Point mutations in a minibinder against a Bartonella DUF2093 protein

The target was a DUF2093 domain-containing protein from Bartonella.

Target sequence: MFSSDEREAIIHYSSGGYKIVKYGTYTLCAVSGQKIPIDDLKYWNHKRQEAYACCEFSYQRELECNSYLRQLLNTQK

Starting minibinder sequence: MSKSASEKKVKKLIEVLKVFLEQHTENGEKWKKLLEKAKTIEEAEKVLDEIAKNLSESYGEVLMFMYKKVLKQ

Here is the predicted structure of the unmutated complex.
């Protein structure tokens, strides 16, 4: 609406990369909801088909989705 | 520095790496066997480096981030 050149891409992720299924200029971070320009897209999880704005958000999402990993890191205080 | 504290960090690192391998590789059994043999942080880091080389850059960076969180770099 306001962004004349911005539209959300539809992306298919694999373990080694991604491909654009539907043209767009950005995707959304699954953790923060912020726009990730396709040229800056570096972090994703192919099993969940999710993208992340930075490495820390990717790490946070791993903890959110894995209770055993949370237990290991949370009970080690 | 206590030897027990260092051993606890190595054990924790190994368990985190095993969990990551199960979720992000289809056949991580050889890596798990190598990790189980590691007794020092240096030995575990050698295995970590080999694992990271066999992952995409994305997954390798996440793995290194987890490692840093365990060691509180």
């Amino acid at each position: 609406m306001f962004s004349s050149d911005e539209r959300e891409a539809i992306i298919h992720y694999s373990s080694g990369g991604y491909k654009i299924v539907k043209y767009g200029t950005y995707t959304l971070c699954a953790v923060s909801g912020q726009k990730i320009p396709i040229d800056d897209l570096k972090y994703w999880n192919h099993k969940r088909q999710e993208a992340y704005a930075c490495c820390e958000f990717s790490y946070q999402r791993e903890l959110e989705c894995n209770s055993y990993l949370r237990q290991l890191l949370n009970t080690q205080k | 520095m206590s030897k027990s504290a260092s051993e606890k960090k190595v054990k924790k690192l190994i368990e985190v790496l095993k969990v990551f391998l199960e979720q992000h590789t289809e056949n991580g059994e050889k890596w798990k066997k190598l990790l189980e043999k590691a007794k020092t942080i240096e030995e575990a880091e050698k295995v970590l480096d080999e694992i990271a080389k066999n992952l995409s850059e994305s997954y390798g960076e996440v793995l290194m981030f987890m490692y840093k969180k365990v060691l509180k770099q």

All structures and binding effects described here were computed, not measured.

The first design gave the binder S to G at position 58, in helix 4, and was predicted to bind far better. The serine had hydrogen-bonded to the backbone of target K42 and rested against W44, whereas glycine only grazed K42 and Y43. Binder S56 now reached target W44, suggesting that removing the side chain allowed a closer fit. This design became the parent, the best so far and the basis for further mutation.

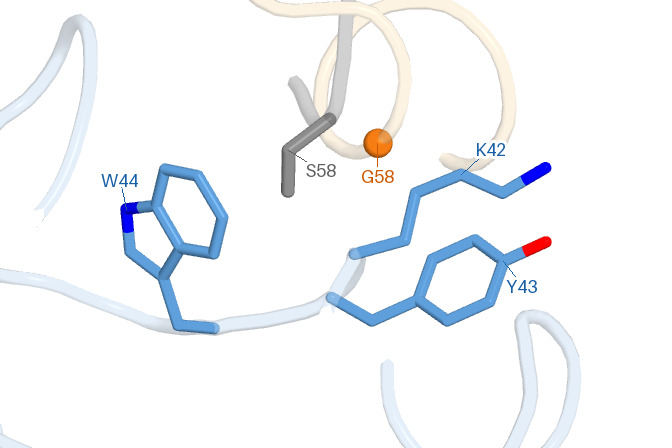
S to G at position 58, with the old side chain in gray, the new residue in orange, and target K42, Y43 and W44 in blue. Each close-up shows one of several predicted models, with close polar atoms joined by dashes; the text follows the consensus of the predictions, so the two can differ.

With M to F at position 66, in helix 4, modelled recognition of the target continued essentially unaltered. The ring kept methionine's contacts with target Y59, E62 and L69 and added L73. Elsewhere, binder H24 gained a hydrogen bond to target N45, while binder K12 lost target L72. The larger hydrophobic group offered no clear net benefit, and the parent was retained.

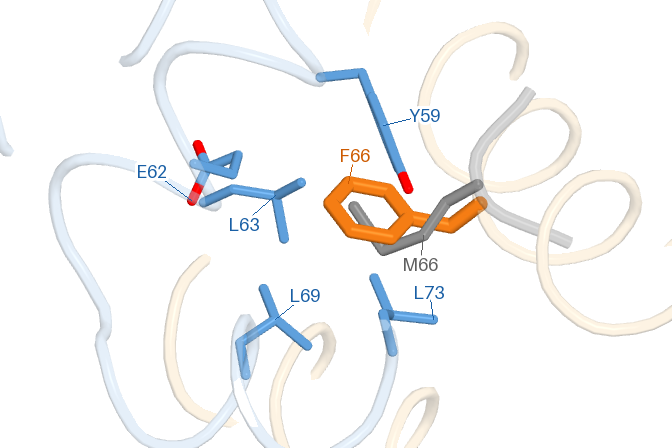
M to F at position 66, with target Y59, E62, L63, L69 and L73.

Introducing K to E at position 12, in helix 1, lowered predicted affinity and was not carried forward. Lysine had lain against target L72, but the shorter, oppositely charged glutamate made no steady contact. Binder E22 also lost its backbone hydrogen bond to target K47, and binder Y59 lost target W44. These wider losses may have mattered, since the preceding design had shed the L72 contact without a net penalty.

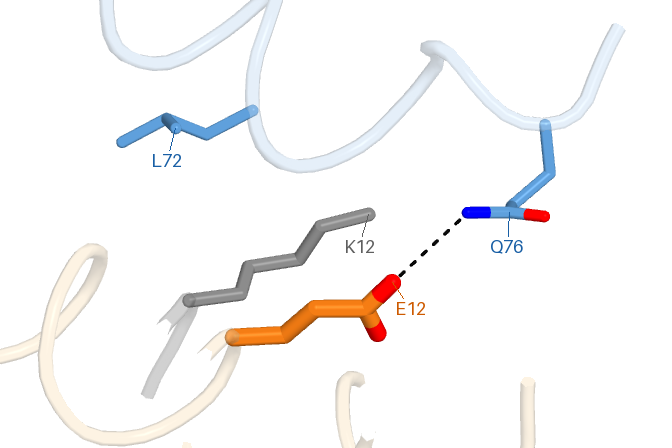
K to E at position 12, with target L72 and Q76.

G to Q at position 58 was strongly unfavorable for computed binding, so glycine stayed. Glutamine contacted target Y43 and W44 and hydrogen-bonded to the W44 backbone. However, binder S56, E57 and K12 parted from target W44, K42 and L72, respectively. As with serine, a side chain here appeared to make its own contacts at the expense of the surrounding fit.

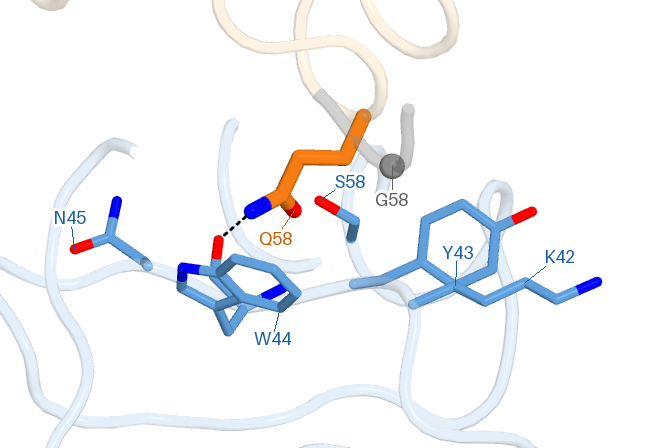
G to Q at position 58, with target K42, Y43, W44 and N45.

Given V to K at position 16, in helix 1, the binder was expected to bind far worse, and the parent was kept. Valine had nestled among target L69, L72 and L73. Lysine hydrogen-bonded to the L72 backbone but left L69, and binder K12 and E15 lost their contacts with that target helix. Despite gains elsewhere, a long, charged side chain seemed poorly suited to this leucine patch.

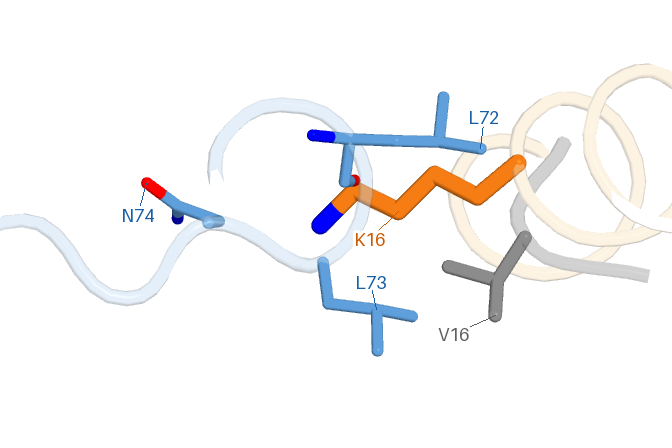
V to K at position 16, with the old binder laid onto the new pose beside target L72, L73 and N74.

When E to F at position 15 was made in helix 1, predicted recognition deteriorated, and the mutation was dropped. Phenylalanine still touched target L72 but could not reproduce glutamate's hydrogen bond to Y68, and binder K12 lost contact with L72. Either the missing bond or the bulk of the rigid ring could have been responsible, and this design alone did not separate them.

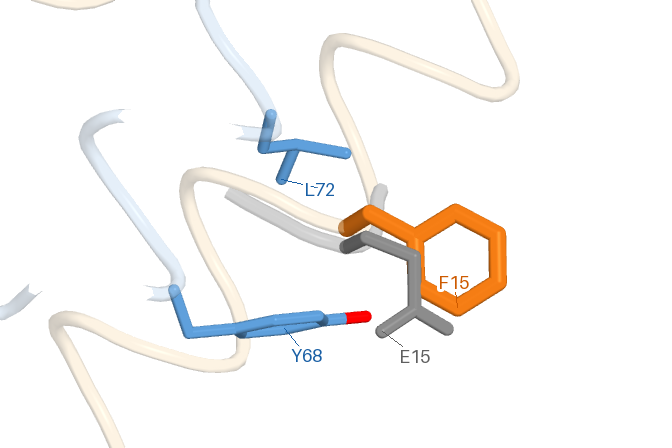
E to F at position 15, with target Y68 and L72.

Introducing S to N at position 56, in the loop before helix 4, raised predicted affinity and produced a new parent. Asparagine preserved the contact with target W44 and added a hydrogen bond to the S15 backbone. Farther away, binder H24 settled against target E62, and binder E26 hydrogen-bonded to target H46. The somewhat larger polar residue may have fitted the target's loops more snugly.

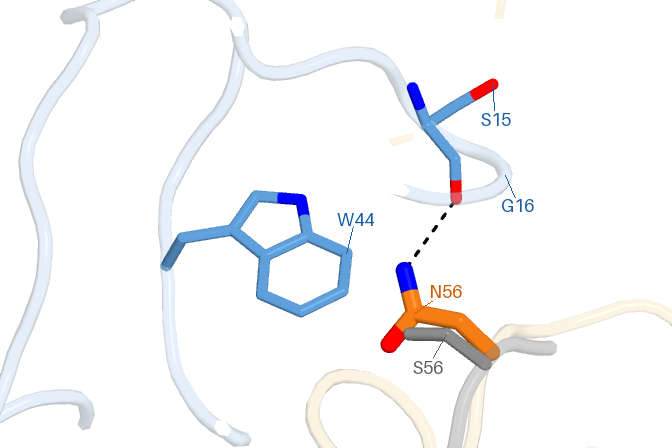
S to N at position 56, with target S15, G16 and W44.

E to D at position 26, in the loop after helix 1, was favorable for modelled binding and was carried into the parent. Glutamate had hydrogen-bonded to target H46, and aspartate engaged S15 as well. Binder Q23 gained hydrogen bonds to target N45 and R48, and the binder T25 backbone bonded to target K47, although binder M66 lost target E62. The same charge on a shorter side chain plausibly drew the opposing loops together.

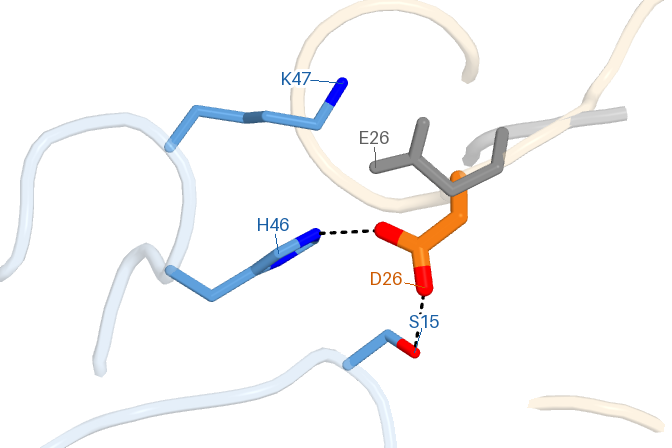
E to D at position 26, with target S15, H46 and K47.

A binder given Q to G at position 23, near the end of helix 1, was predicted to bind far worse and was set aside. Glutamine's hydrogen bonds to target N45 and R48 gave way to a backbone bond to N45. Binder D26 lost its bond to target S15, and binder Y59 no longer leaned on target H46. New contacts elsewhere did not compensate, suggesting that the amide organized this polar network. Glycine may also have loosened the helix.

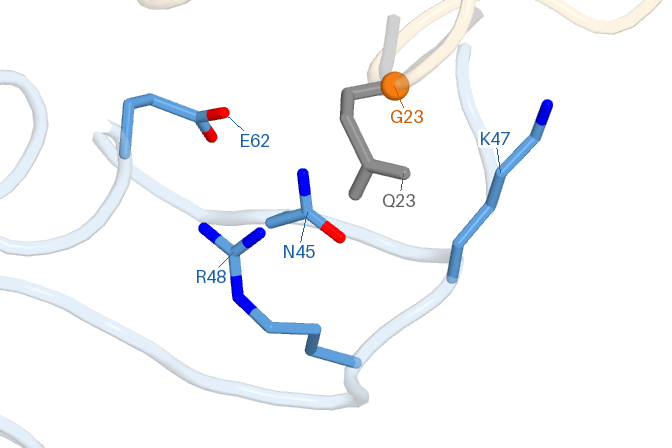
Q to G at position 23, with target N45, K47, R48 and E62.

After V to I at position 19, in helix 1, computed recognition remained about the same. Both branched side chains sat against target Y68 and L69, and binder K12 gained a hydrogen bond to the target L72 backbone. The site apparently accommodated the extra carbon without rewarding it, so the parent kept valine.

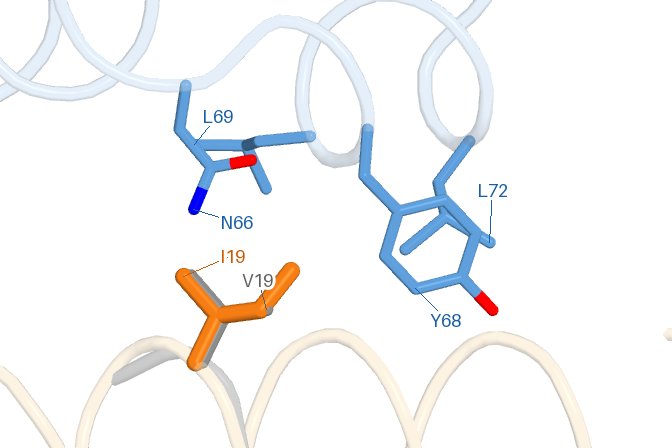
V to I at position 19, with target N66, Y68, L69 and L72.

Introducing Y to D at position 59, in binder helix 4, lowered expected affinity, and the parent stood. Tyrosine had spanned target S15, W44, N45 and H46, hydrogen-bonding to both the backbone and side chain of H46. Aspartate only skimmed S15, K42 and W44, and binder V19, H24 and T25 also lost contacts. It was probably too short to fill the space occupied by the ring.

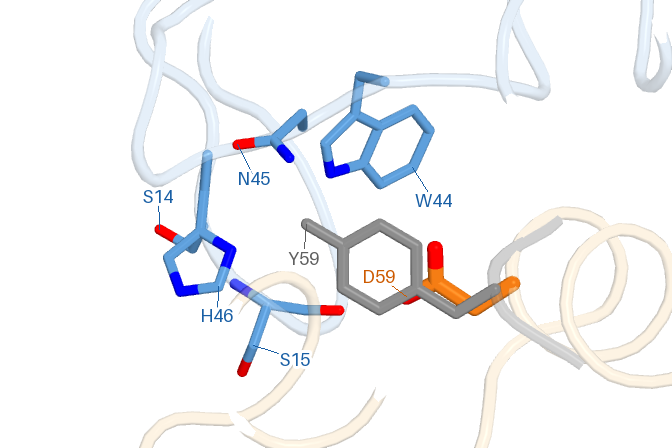
Y to D at position 59, with target S14, S15, W44, N45 and H46.

N to T at position 56 was neutral for predicted binding, leaving asparagine in the parent. Threonine gave up the hydrogen bond to the target S15 backbone but kept W44 and added contact with G16. That bond therefore seemed replaceable, and asparagine's advantage over serine may have come partly from filling more space.

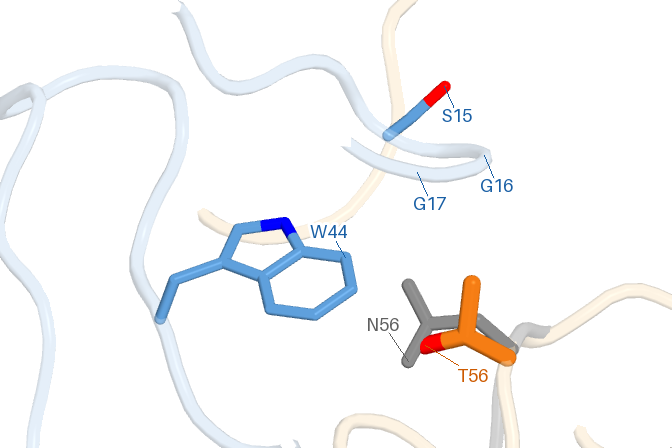
N to T at position 56, with target S15, G16, G17 and W44.

Given E to Q at position 43, in helix 3, the binder was expected to bind much as before. Neither residue made steady contact with the target, which probably explained why removing the charge mattered little. The parent was unchanged.

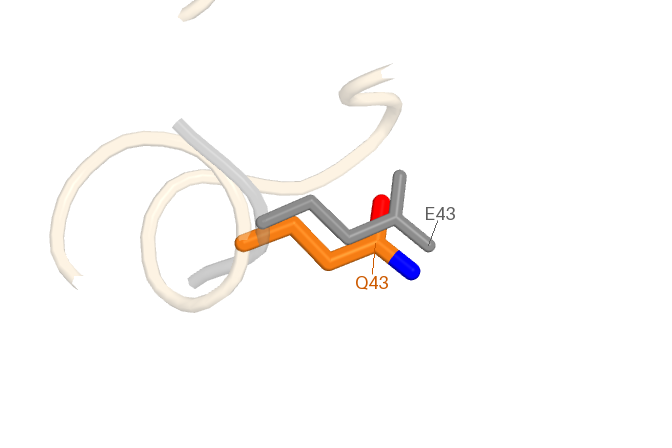
E to Q at position 43, with no target residue near enough to be drawn.

When Y to L at position 59 was made in the binder, modelled recognition deteriorated sharply, and tyrosine was retained. Leucine only brushed target S15, K42 and W44 and lacked the hydrogen bonds to H46, while binder N56 lost its bond to the target S15 backbone. Hydrophobicity alone thus appeared unable to replace a ring bearing a hydroxyl. The contacts did not clearly explain why the penalty exceeded that for aspartate.

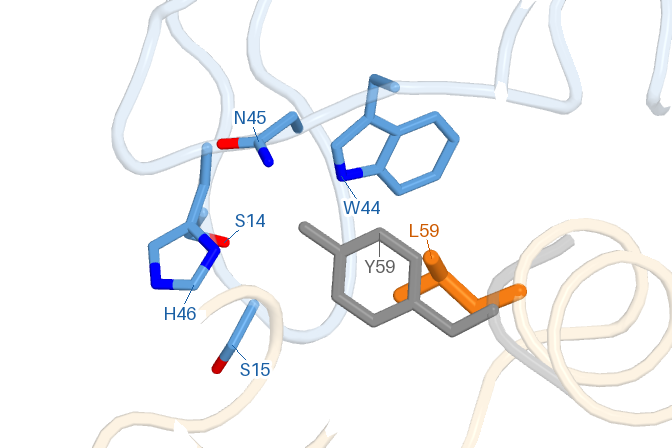
Y to L at position 59, with target S14, S15, W44, N45 and H46.

Introducing F to M at position 65, in helix 4, kept predicted affinity about level and was not adopted. Methionine covered target C55, E56 and Y59, as phenylalanine had, while binder M66 exchanged target L69 for E62. This site seemed to accept a sizeable nonpolar side chain whether or not it was aromatic.

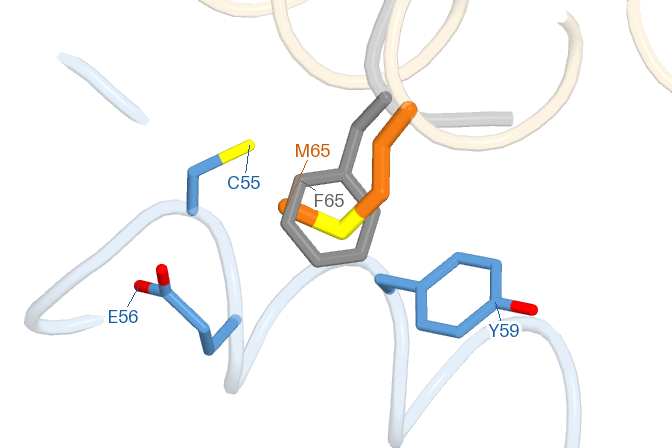
F to M at position 65, with target C55, E56 and Y59.

V to A at position 16 was strongly unfavorable for computed binding and was discarded. Alanine scarcely reached target L69, L72 and L73, against which valine had fitted, and binder M66 also lost L69. New contacts from binder V62 to target C55 and S58 did not offset this. Together with the lysine result, the loss suggested that the patch required both nonpolar character and sufficient bulk.

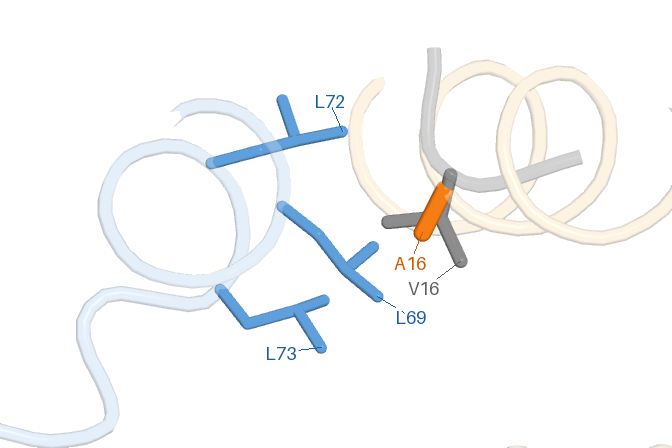
V to A at position 16, with target L69, L72 and L73.

With E to M at position 15, the binder was predicted to bind about as well as the parent, which was retained. Methionine stayed against target L72 but lost both the hydrogen bond and the close contact with Y68. The bond therefore appeared dispensable, making ring shape or bulk the likelier cause of the phenylalanine penalty, although that mutation had been tested in an earlier parent.

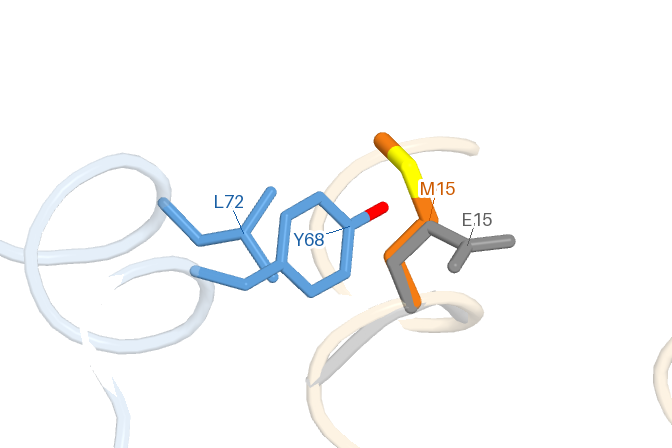
E to M at position 15, with target Y68 and L72.

The best design overall combined S to G at position 58, S to N at position 56 and E to D at position 26. It was predicted to bind far better than the starting minibinder, and its interface was modelled with confidence.

Final sequence: MSKSASEKKVKKLIEVLKVFLEQHTDNGEKWKKLLEKAKTIEEAEKVLDEIAKNLNEGYGEVLMFMYKKVLKQ

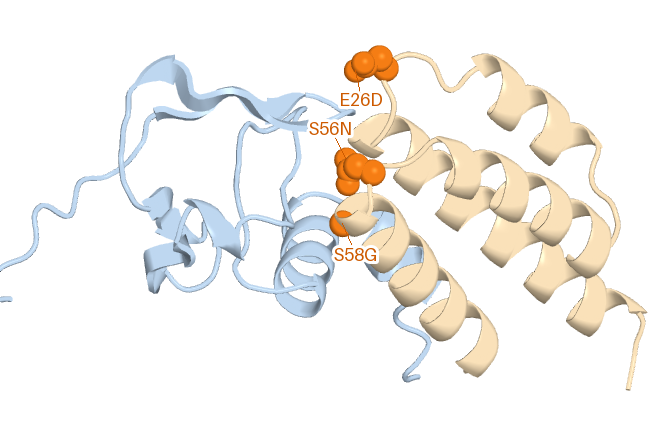
The final complex, with the target in pale blue, the binder in pale orange, and side chains that differ from the start as orange spheres.

Overall, the predictions favored a binder that paired nonpolar contact on the target's helices with hydrogen bonding to its loops. Target Y68, L69, L72 and L73 were best met by valine at binder position 16 and valine or isoleucine at 19, with lysine preferred to glutamate at 12. Binder positions 65 and 66 each accepted phenylalanine or methionine against target Y59. The target loops around S15 and K42 to R48 favored a binder with tyrosine at 59, glutamine at 23, aspartate at 26, asparagine or threonine at 56, and glycine at 58. The changes to avoid, according to the predictions, were adding a side chain at 58, shrinking or charging position 16, placing an aromatic ring at 15, and removing the amide at 23 or the tyrosine at 59.